Researcher: The binder covers a surface made of strands, loops and one side of a helix, where hydrophobic side chains lie beside acidic ones. The target is Immunity protein 53 from Hyphomicrobiales, possibly just one domain of it: MDLRWSINLLEDGAVVTQDGEYLGTWGIDESDAIYEFTPDGAADPLLCSGFVKFLCDHIKQWHSQQQSGGA

The starting nanobody, numbered sequentially rather than by an antibody scheme, is: QVQLVESGGGLVQAGGSLRLACIASGRSISDFNVAWFRQAPGKEREFVAAIFWIAGATYYGESVKGRFTISRDNAKNTVYLQMNRLKPEDTAVYFCAADDDSVMLIPDANGYDFWGQGTQVTVSS

Backbone model:
């Protein structure tokens, strides 16, 4: 398993940071080609996109906000 | 620049149905992620439903899932919200919102840049 990106979308549906932190799940509807991100512990998707790159960029932004918003 | 106008609100008895329209002008509605939010007096704005501009994927808040249907008619430049089996707790001002990003922040009102003025829906028991 190769974690070379800031945000990695693994084949088993896991979303993991480069350092191995589990963020939640992702899914794809192959007939619609829509990628969805559901944060760990959430019942419903937070983000969706037709483009993996944009989804990952927004997951990274979201994760950064979670880390800094604790102050 | 896009302008959104909601219509179709009104008074309806519990168990009834109502169809809201979000009519866009200035730009094609097909370029936008579109969502409905609602706000009852003294409450925070609540996510109701959304439709993603890519492939028309739809998402619903838990309180309306199975009762409400969002749809888009590009020829009329309009997004609809079909509301069935209405309950008194559905009473609120309903707002249409839009965003032209390739990523939709599905339930977060802050993800939407353009807003209509709202239409009142009142469900009597």
């Amino acid at each position: 398993m190769d974690l070379r990106w800031s945000i990695n979308l693994l084949e088993d549906g896991a979303v993991v940071t480069q350092d191995g932190e589990y963020l939640g799940t992702w899914g794809i509807d192959e007939s619609d080609a829509i990628y969805e991100f559901t944060p760990d512990g959430a019942a419903d998707p937070l983000l969706c996109s037709g483009f993996v790159k944009f989804l990952c960029d927004h997951i990274k932004q979201w994760h950064s906000q979670q880390q800094s918003g604790g102050a | 620049q896009v302008q959104l106008v909601e219509s179709g609100g009104g008074l309806v008895q519990a168990g009834g149905s109502l169809r809201l329209a979000c009519i866009a002008s200035g730009r094609s509605i097909s370029d936008f992620n579109v969502a409905w939010f609602r706000q009852a007096p003294g409450k925070e704005r609540e996510f109701v439903a959304a439709i993603f501009w890519i492939a028309g994927a739809t998402y619903y808040g838990e309180s309306v899932k199975g009762r409400f249907t969002i749809s888009r008619d590009n020829a009329k430049n309009t997004v609809y919200l079909q509301m069935n089996r209405l309950k008194p707790e559905d009473t609120a001002v309903y707002f249409c919102a839009a965003d032209d990003d390739s990523v939709m922040l599905i339930p977060d009102a802050n993800g939407y840049d353009f807003w209509g003025q709202g239409t009142q829906v009142t469900v009597s028991s």

Modeller: Every structure and binding outcome here is computed, not measured. The binder's CDR2 sits over target I34 and E36, while CDR3 runs along target P45 to S49, with binder M104 and I106 making backbone hydrogen bonds to C48 and L46. Each trial builds on the baseline, the best design so far.

Researcher: Binder A55 and A57 both graze target I34. Is predicted binding better after A55H and A57S?

Modeller: No, it's far worse, with no reliable pose. Histidine may crowd I34, but the changes can't be separated.

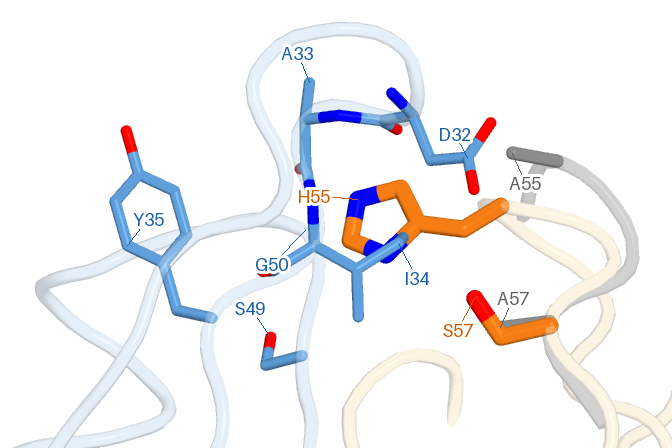
A55H and A57S overlaid on the baseline pose near target I34, with old side chains gray, new ones orange and target residues blue. These views use one predicted model apiece and draw its polar contacts as dashes; some don't hold up in repeat predictions, and the text doesn't count them.

Researcher: Binder I54 rests on target I34, and L105 on target L47. Would I54Y with L105N strengthen the predicted grip?

Modeller: No, it weakens greatly, and the model cannot place the binder confidently. Tyrosine may be too bulky there, though either change could be responsible.

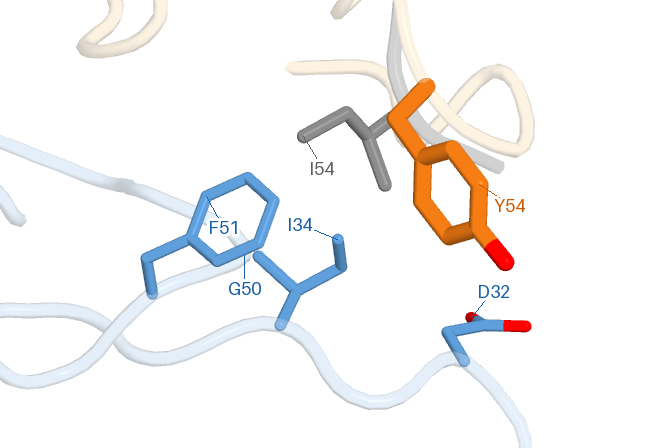
I54Y overlaid on the baseline pose near target I34 and F51.

Researcher: Next, A57R with L105N, where the old residues brush target I34 and rest on L47, respectively. If built, would this variant beat the baseline?

Modeller: Most likely, yes, and it becomes the baseline. R57 lies against target D29 and I34 and forms a salt bridge with D29, a plausible source of the gain. N105 still touches L47, so asparagine is tolerated, casting suspicion on I54Y in the previous trial.

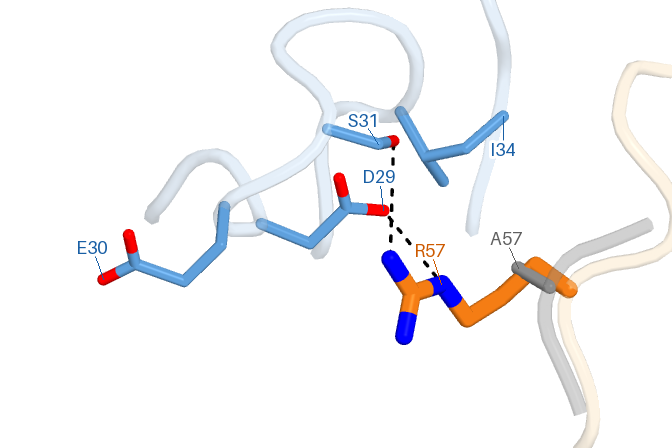
A57R beside target D29 and I34.

Researcher: Binder F52 covers target I34, C48 and S49, and R57 pairs with D29. Is the F52A, R57G variant a poorer predicted binder?

Modeller: Yes, much poorer, with no dependable pose. Removing both the ring and the charge probably leaves CDR2 little to hold with.

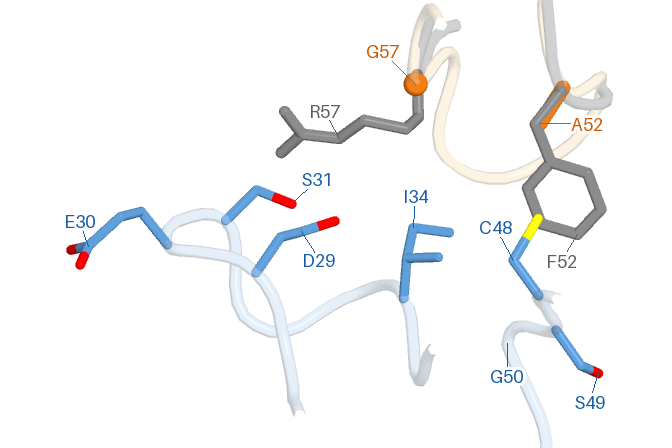
R57G and F52A overlaid on the baseline pose near target D29, I34 and C48.

Researcher: How do F52L and V103Y look for binding? Binder F52 sits on that same patch, and V103 nestles among target L47, S49, F54 and H58.

Modeller: Poor; predicted binding deteriorates sharply and the pose is uncertain. Leucine lacks the ring's flat face, and tyrosine may overfill the valine's space.

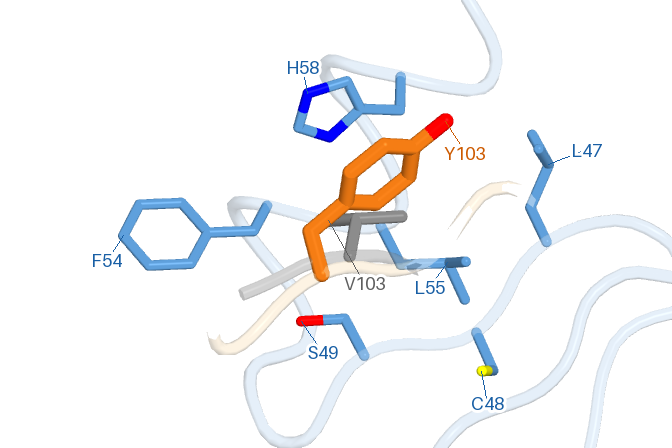
V103Y among target L47, F54 and H58.

Researcher: Is predicted binding better after F52Y and N105R? The old binder residues touch target I34, C48 and S49, and L47, respectively.

Modeller: Better, yes, and both carry forward. Y52 keeps the packing and adds a hydrogen bond to the target's G50 backbone, while R105 stays on L47. Binder I54 gains target F51, and S102 loses F54. The hydroxyl may help, as may extra positive charge facing an acidic target.

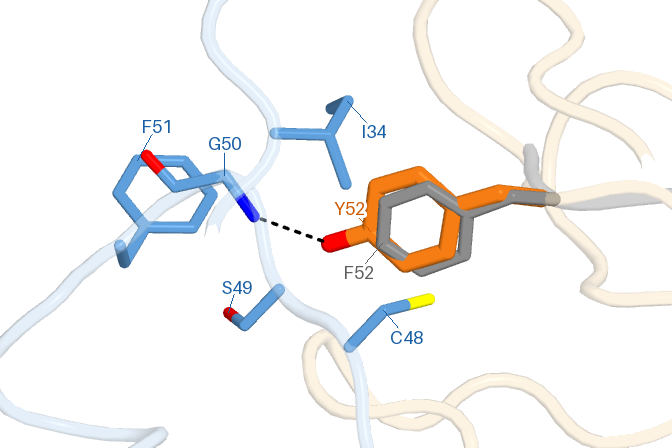
F52Y beside target I34, S49 and G50.

Researcher: Would Y52S and R105Y, replacing that ring by target G50 and the arginine on L47, strengthen the predicted grip?

Modeller: No, it weakens severely, and no convincing pose emerges. Serine keeps a hydroxyl but presumably cannot fill the ring's space. R105Y may contribute too.

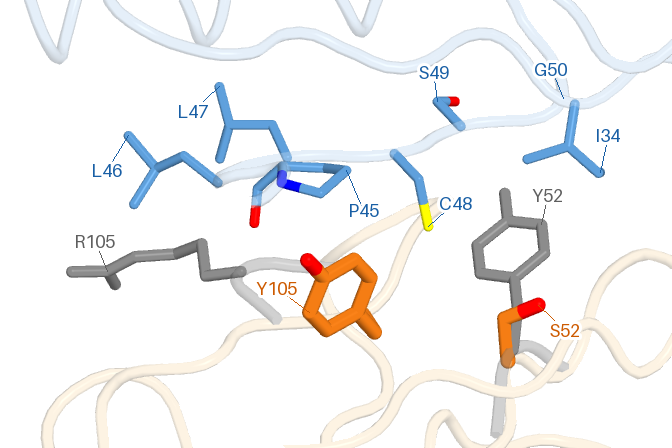
Y52S and R105Y overlaid on the baseline pose near target I34, L47 and G50.

Researcher: Now W53R, S102F, P107G and A109P. Binder W53 skims target F51, S102 touches F51 and hydrogen-bonds to S49 through backbone, P107 rests on L46, and A109 has no lasting contact. Would this variant beat the baseline?

Modeller: Most likely, yes, and it becomes the baseline. F102 keeps the backbone bond and meets both target F51 and F54. Binder V103 gains target L55, while K65 loses a salt bridge to D44. R53, G107 and P109 make no persistent contact. Aromatic packing is an appealing explanation, but altered loop shape or charge could also matter.

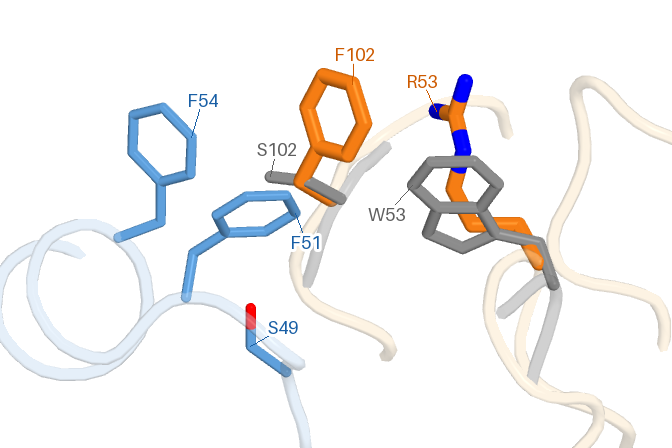
S102F and W53R near target F51 and F54.

Researcher: In this baseline, binder R57 touches target I34 and forms salt bridges with D29, D32 and E36, and F102 lies on F51 and F54. Is the R57A, F102D variant a poorer predicted binder?

Modeller: Yes, far poorer. A57 retains only I34. D102 keeps the contacts but puts a carboxylate against hydrophobic rings. Both probably cost something, despite binder K65 regaining target D44.

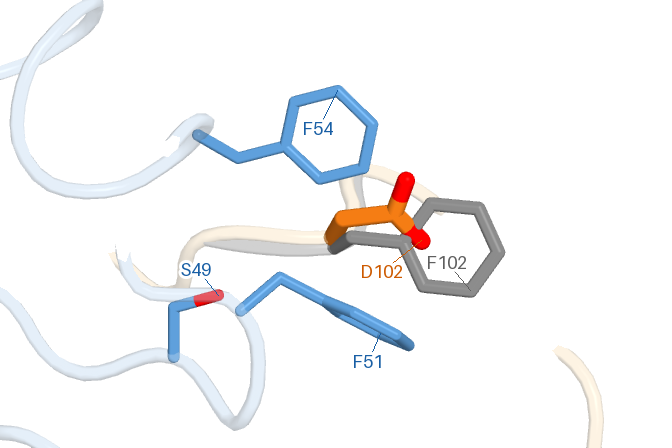
F102D beside target F51 and F54.

Researcher: How do Y52S, I54N, R57G and D113E look? Binder Y52 covers target I34 and C48 and bonds to S49 and G50, I54 touches F51, R57 holds the acidic cluster, and D113 has no regular partner.

Modeller: Poor; predicted binding falls steeply. S52 hardly reaches I34, N54 shifts onto I34, G57 only grazes D29 and I34, and E113 stays unengaged. Losing the ring and salt bridges is the likeliest cause.

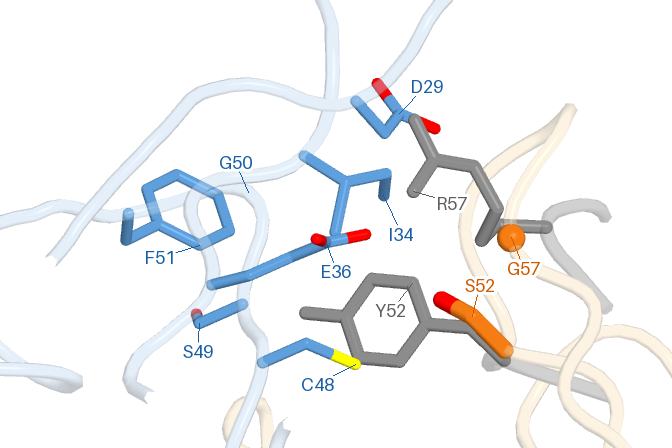
Y52S and R57G near target D29, I34 and G50.

Researcher: Binder D101 hydrogen-bonds to target H58, and I106 lies along P45 to C48, with its backbone bonded to L46. Is predicted binding better after D101Q and I106M?

Modeller: No, it's much worse. Q101 and M106 keep all those contacts, so contacts don't explain it. Perhaps aspartate's charge or isoleucine's rigid, branched shape matters.

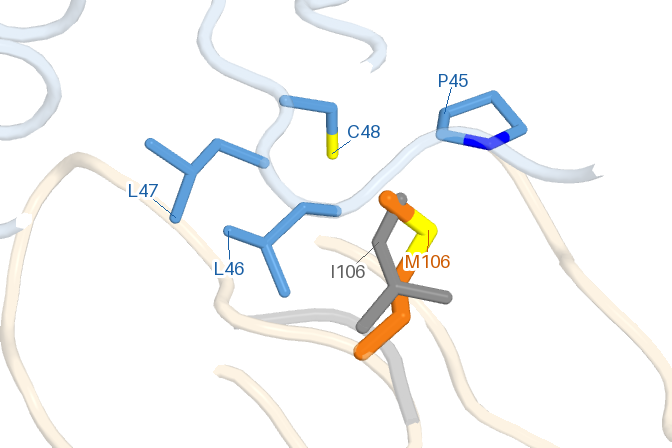
I106M along target P45 to C48.

Researcher: Would Y52F, A55I, F102Y and V103I strengthen the predicted grip? Binder Y52 bonds to target S49 and G50, A55 brushes D32, F102 meets F51 and F54, and V103 touches L47, S49, F54, L55 and H58.

Modeller: No, it weakens greatly. F52 loses the hydrogen bonds, and I103 loses S49 and F54. I55 presses on D32 and I34, and Y102 keeps its contacts. Binder D101 and I106 also let go of H58 and L47, although K65 regains D44. The larger residue at 103 may displace CDR3.

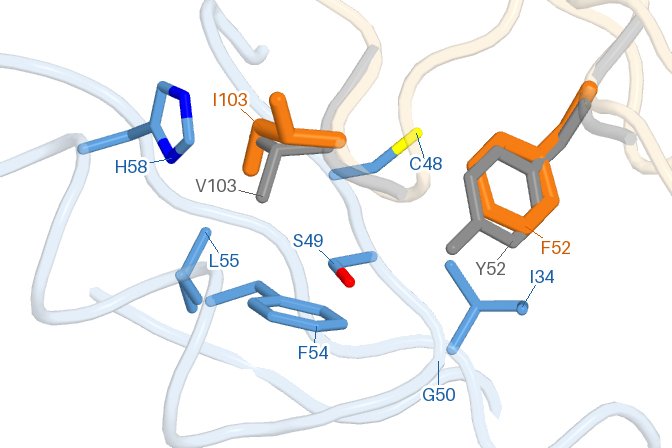
V103I and Y52F near target G50, F54 and H58.

Researcher: Take Y52F, R57A, F102S and R105I, whose old residues engage target S49 and G50, the acidic cluster, F51 and F54, and L47, respectively. If built, would it beat the baseline?

Modeller: Probably not; it would fall far short. Position 52's hydrogen bonds and 57's salt bridges vanish, S102 loses F51, and binder V103 loses L55. I105 keeps L47 and binder A55 gains I34, but that packing apparently can't compensate.

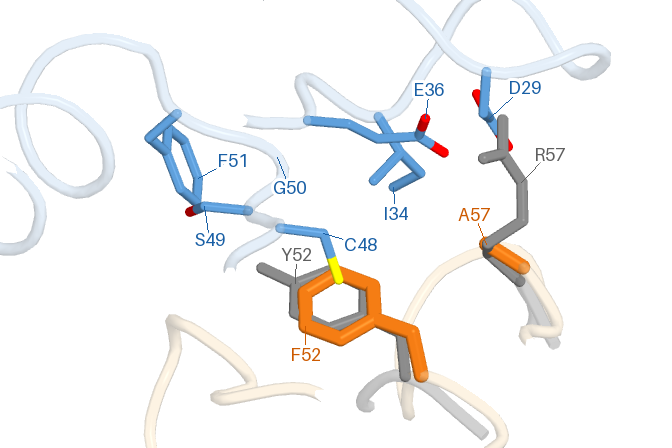
Y52F and R57A near target D29, E36 and G50.

Researcher: Is the Y52A, R57A, F102Y, D113E variant a poorer predicted binder? It replaces the ring over target I34 and C48, the arginine at the acidic cluster, the ring on F51 and F54, and an unengaged aspartate.

Modeller: Yes, by a wide margin. A52 has no stable contact and A57 keeps only I34. Y102 preserves its contacts and E113 still has none, so the CDR2 losses probably dominate.

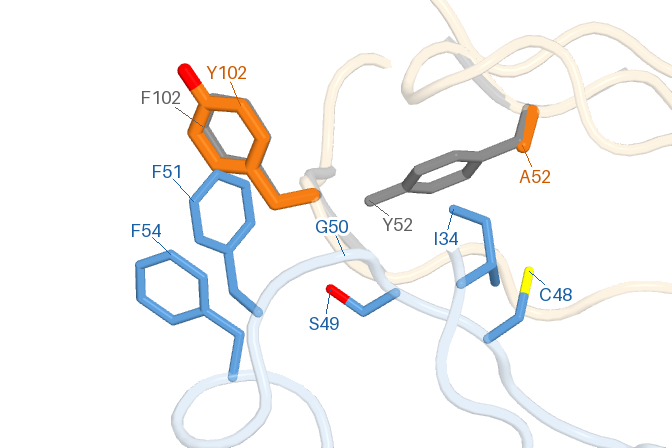
F102Y and Y52A near target I34, F51 and F54.

Researcher: How do A55G, Y59F, V103E and I106V look? Binder A55 grazes target D32, Y59 bonds to E36 and touches C48, V103 sits between L47 and the helix, and I106 follows P45 to C48.

Modeller: Poor; predicted binding drops heavily, with no trustworthy pose. Burying glutamate among hydrophobic residues is a likely penalty, and F59 lacks the hydroxyl for E36.

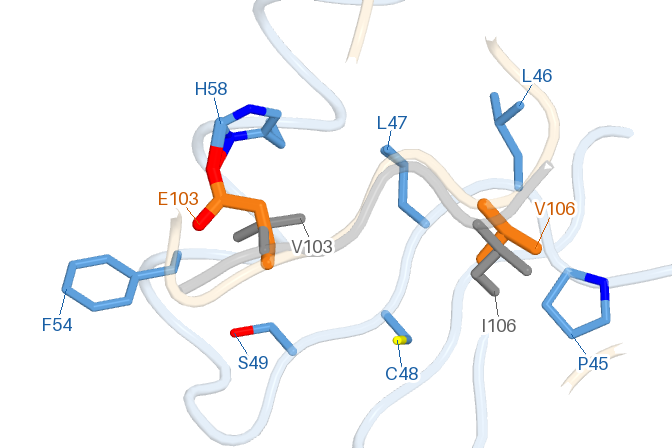
V103E and I106V overlaid on the baseline pose near target L46, L47 and F54.

Researcher: Is predicted binding better after Y59I and I106V, replacing the binder's partners for target E36 and for P45 to C48?

Modeller: No, far worse. I59 keeps C48 but loses E36. V106 retains its backbone bond, yet no longer reaches P45 or C48. Binder D101 loses H58, while Y52 gains packing on G50. Both replacements seem too short.

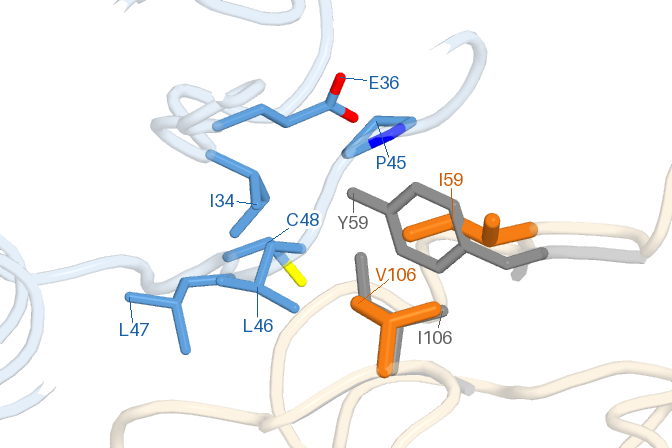
I106V and Y59I near target E36, P45 and C48.

Researcher: Binder R57 and Y59 both engage target E36, with R57 also reaching D29 and D32. Would R57T and Y59I strengthen the predicted grip?

Modeller: No, it weakens drastically. T57 touches only I34, and I59 scarcely meets C48. Neither pairs with the acidic cluster, which probably explains the fall.

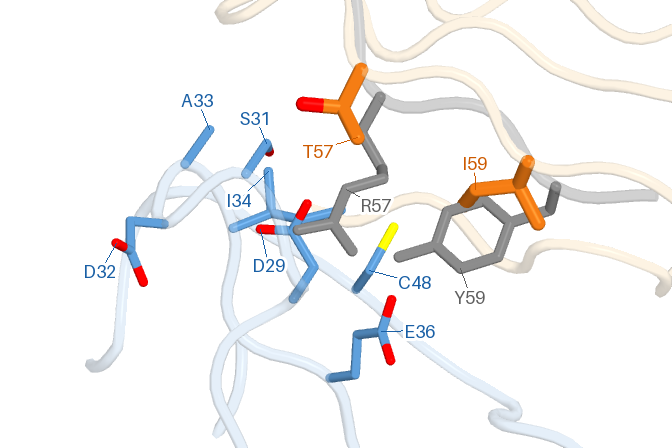
R57T and Y59I near target D29, D32 and E36.

Researcher: Binder Y52 bonds to target S49 and G50, and D101 to H58. Would a Y52F, D101A variant beat the baseline?

Modeller: Probably not; it would fall short. F52 keeps its packing without the bonds, and A101 disengages. Binder I54 and V103 lose F51 and L55, while K65 regains D44. The missing hydrogen bonds plausibly matter, though their shares are unknown.

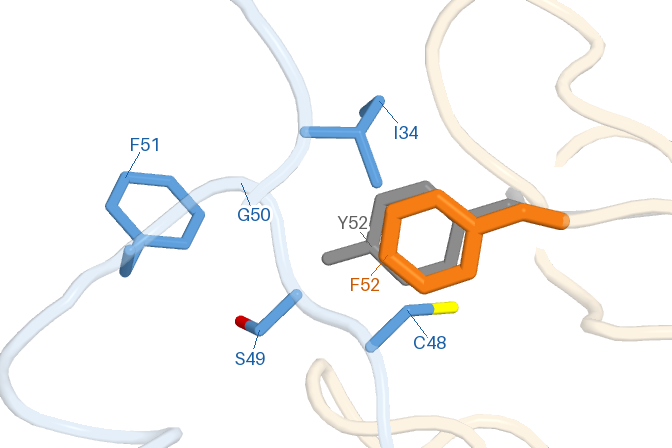
Y52F beside target S49 and G50.

Researcher: Which design comes out best?

Modeller: The one carrying F52Y, W53R, A57R, S102F, L105R, P107G and A109P, predicted to bind far better than the start, with a confidently modelled interface: QVQLVESGGGLVQAGGSLRLACIASGRSISDFNVAWFRQAPGKEREFVAAIYRIAGRTYYGESVKGRFTISRDNAKNTVYLQMNRLKPEDTAVYFCAADDDFVMRIGDPNGYDFWGQGTQVTVSS

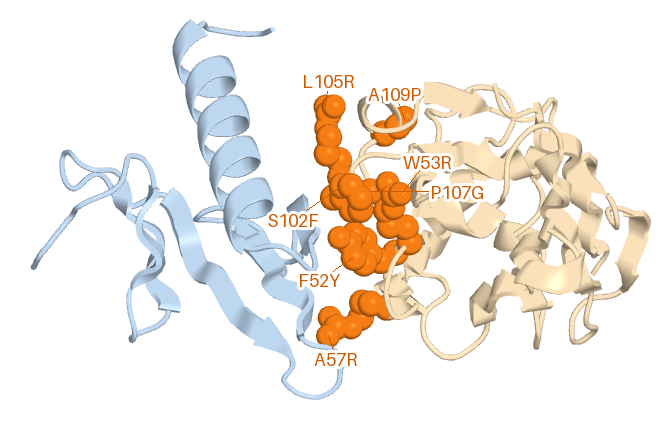
The final complex, target pale blue and binder pale orange, with side chains that differ from the start as orange spheres.

Researcher: What does this target want from a binder?

Modeller: Changes always came in groups, so single-position preferences are inferences. In CDR2, the predictions favor an aromatic ring at 52, preferably tyrosine, covering target I34 and C48 and bonding to S49 and G50. They favor arginine at 57 for D29, D32 and E36, and tyrosine at 59 for E36.

In CDR3, they favor backbone pairing from 104 and 106, with isoleucine's reach at 106, compact valine at 103, phenylalanine at 102 against target F51 and F54, and aspartate at 101 for H58. Position 105 seems more tolerant, touching L47 as leucine, asparagine or arginine.

They argue against losing the ring at 52, shortening 57 or 59, enlarging 103, or placing acidic side chains against the target's hydrophobic patch.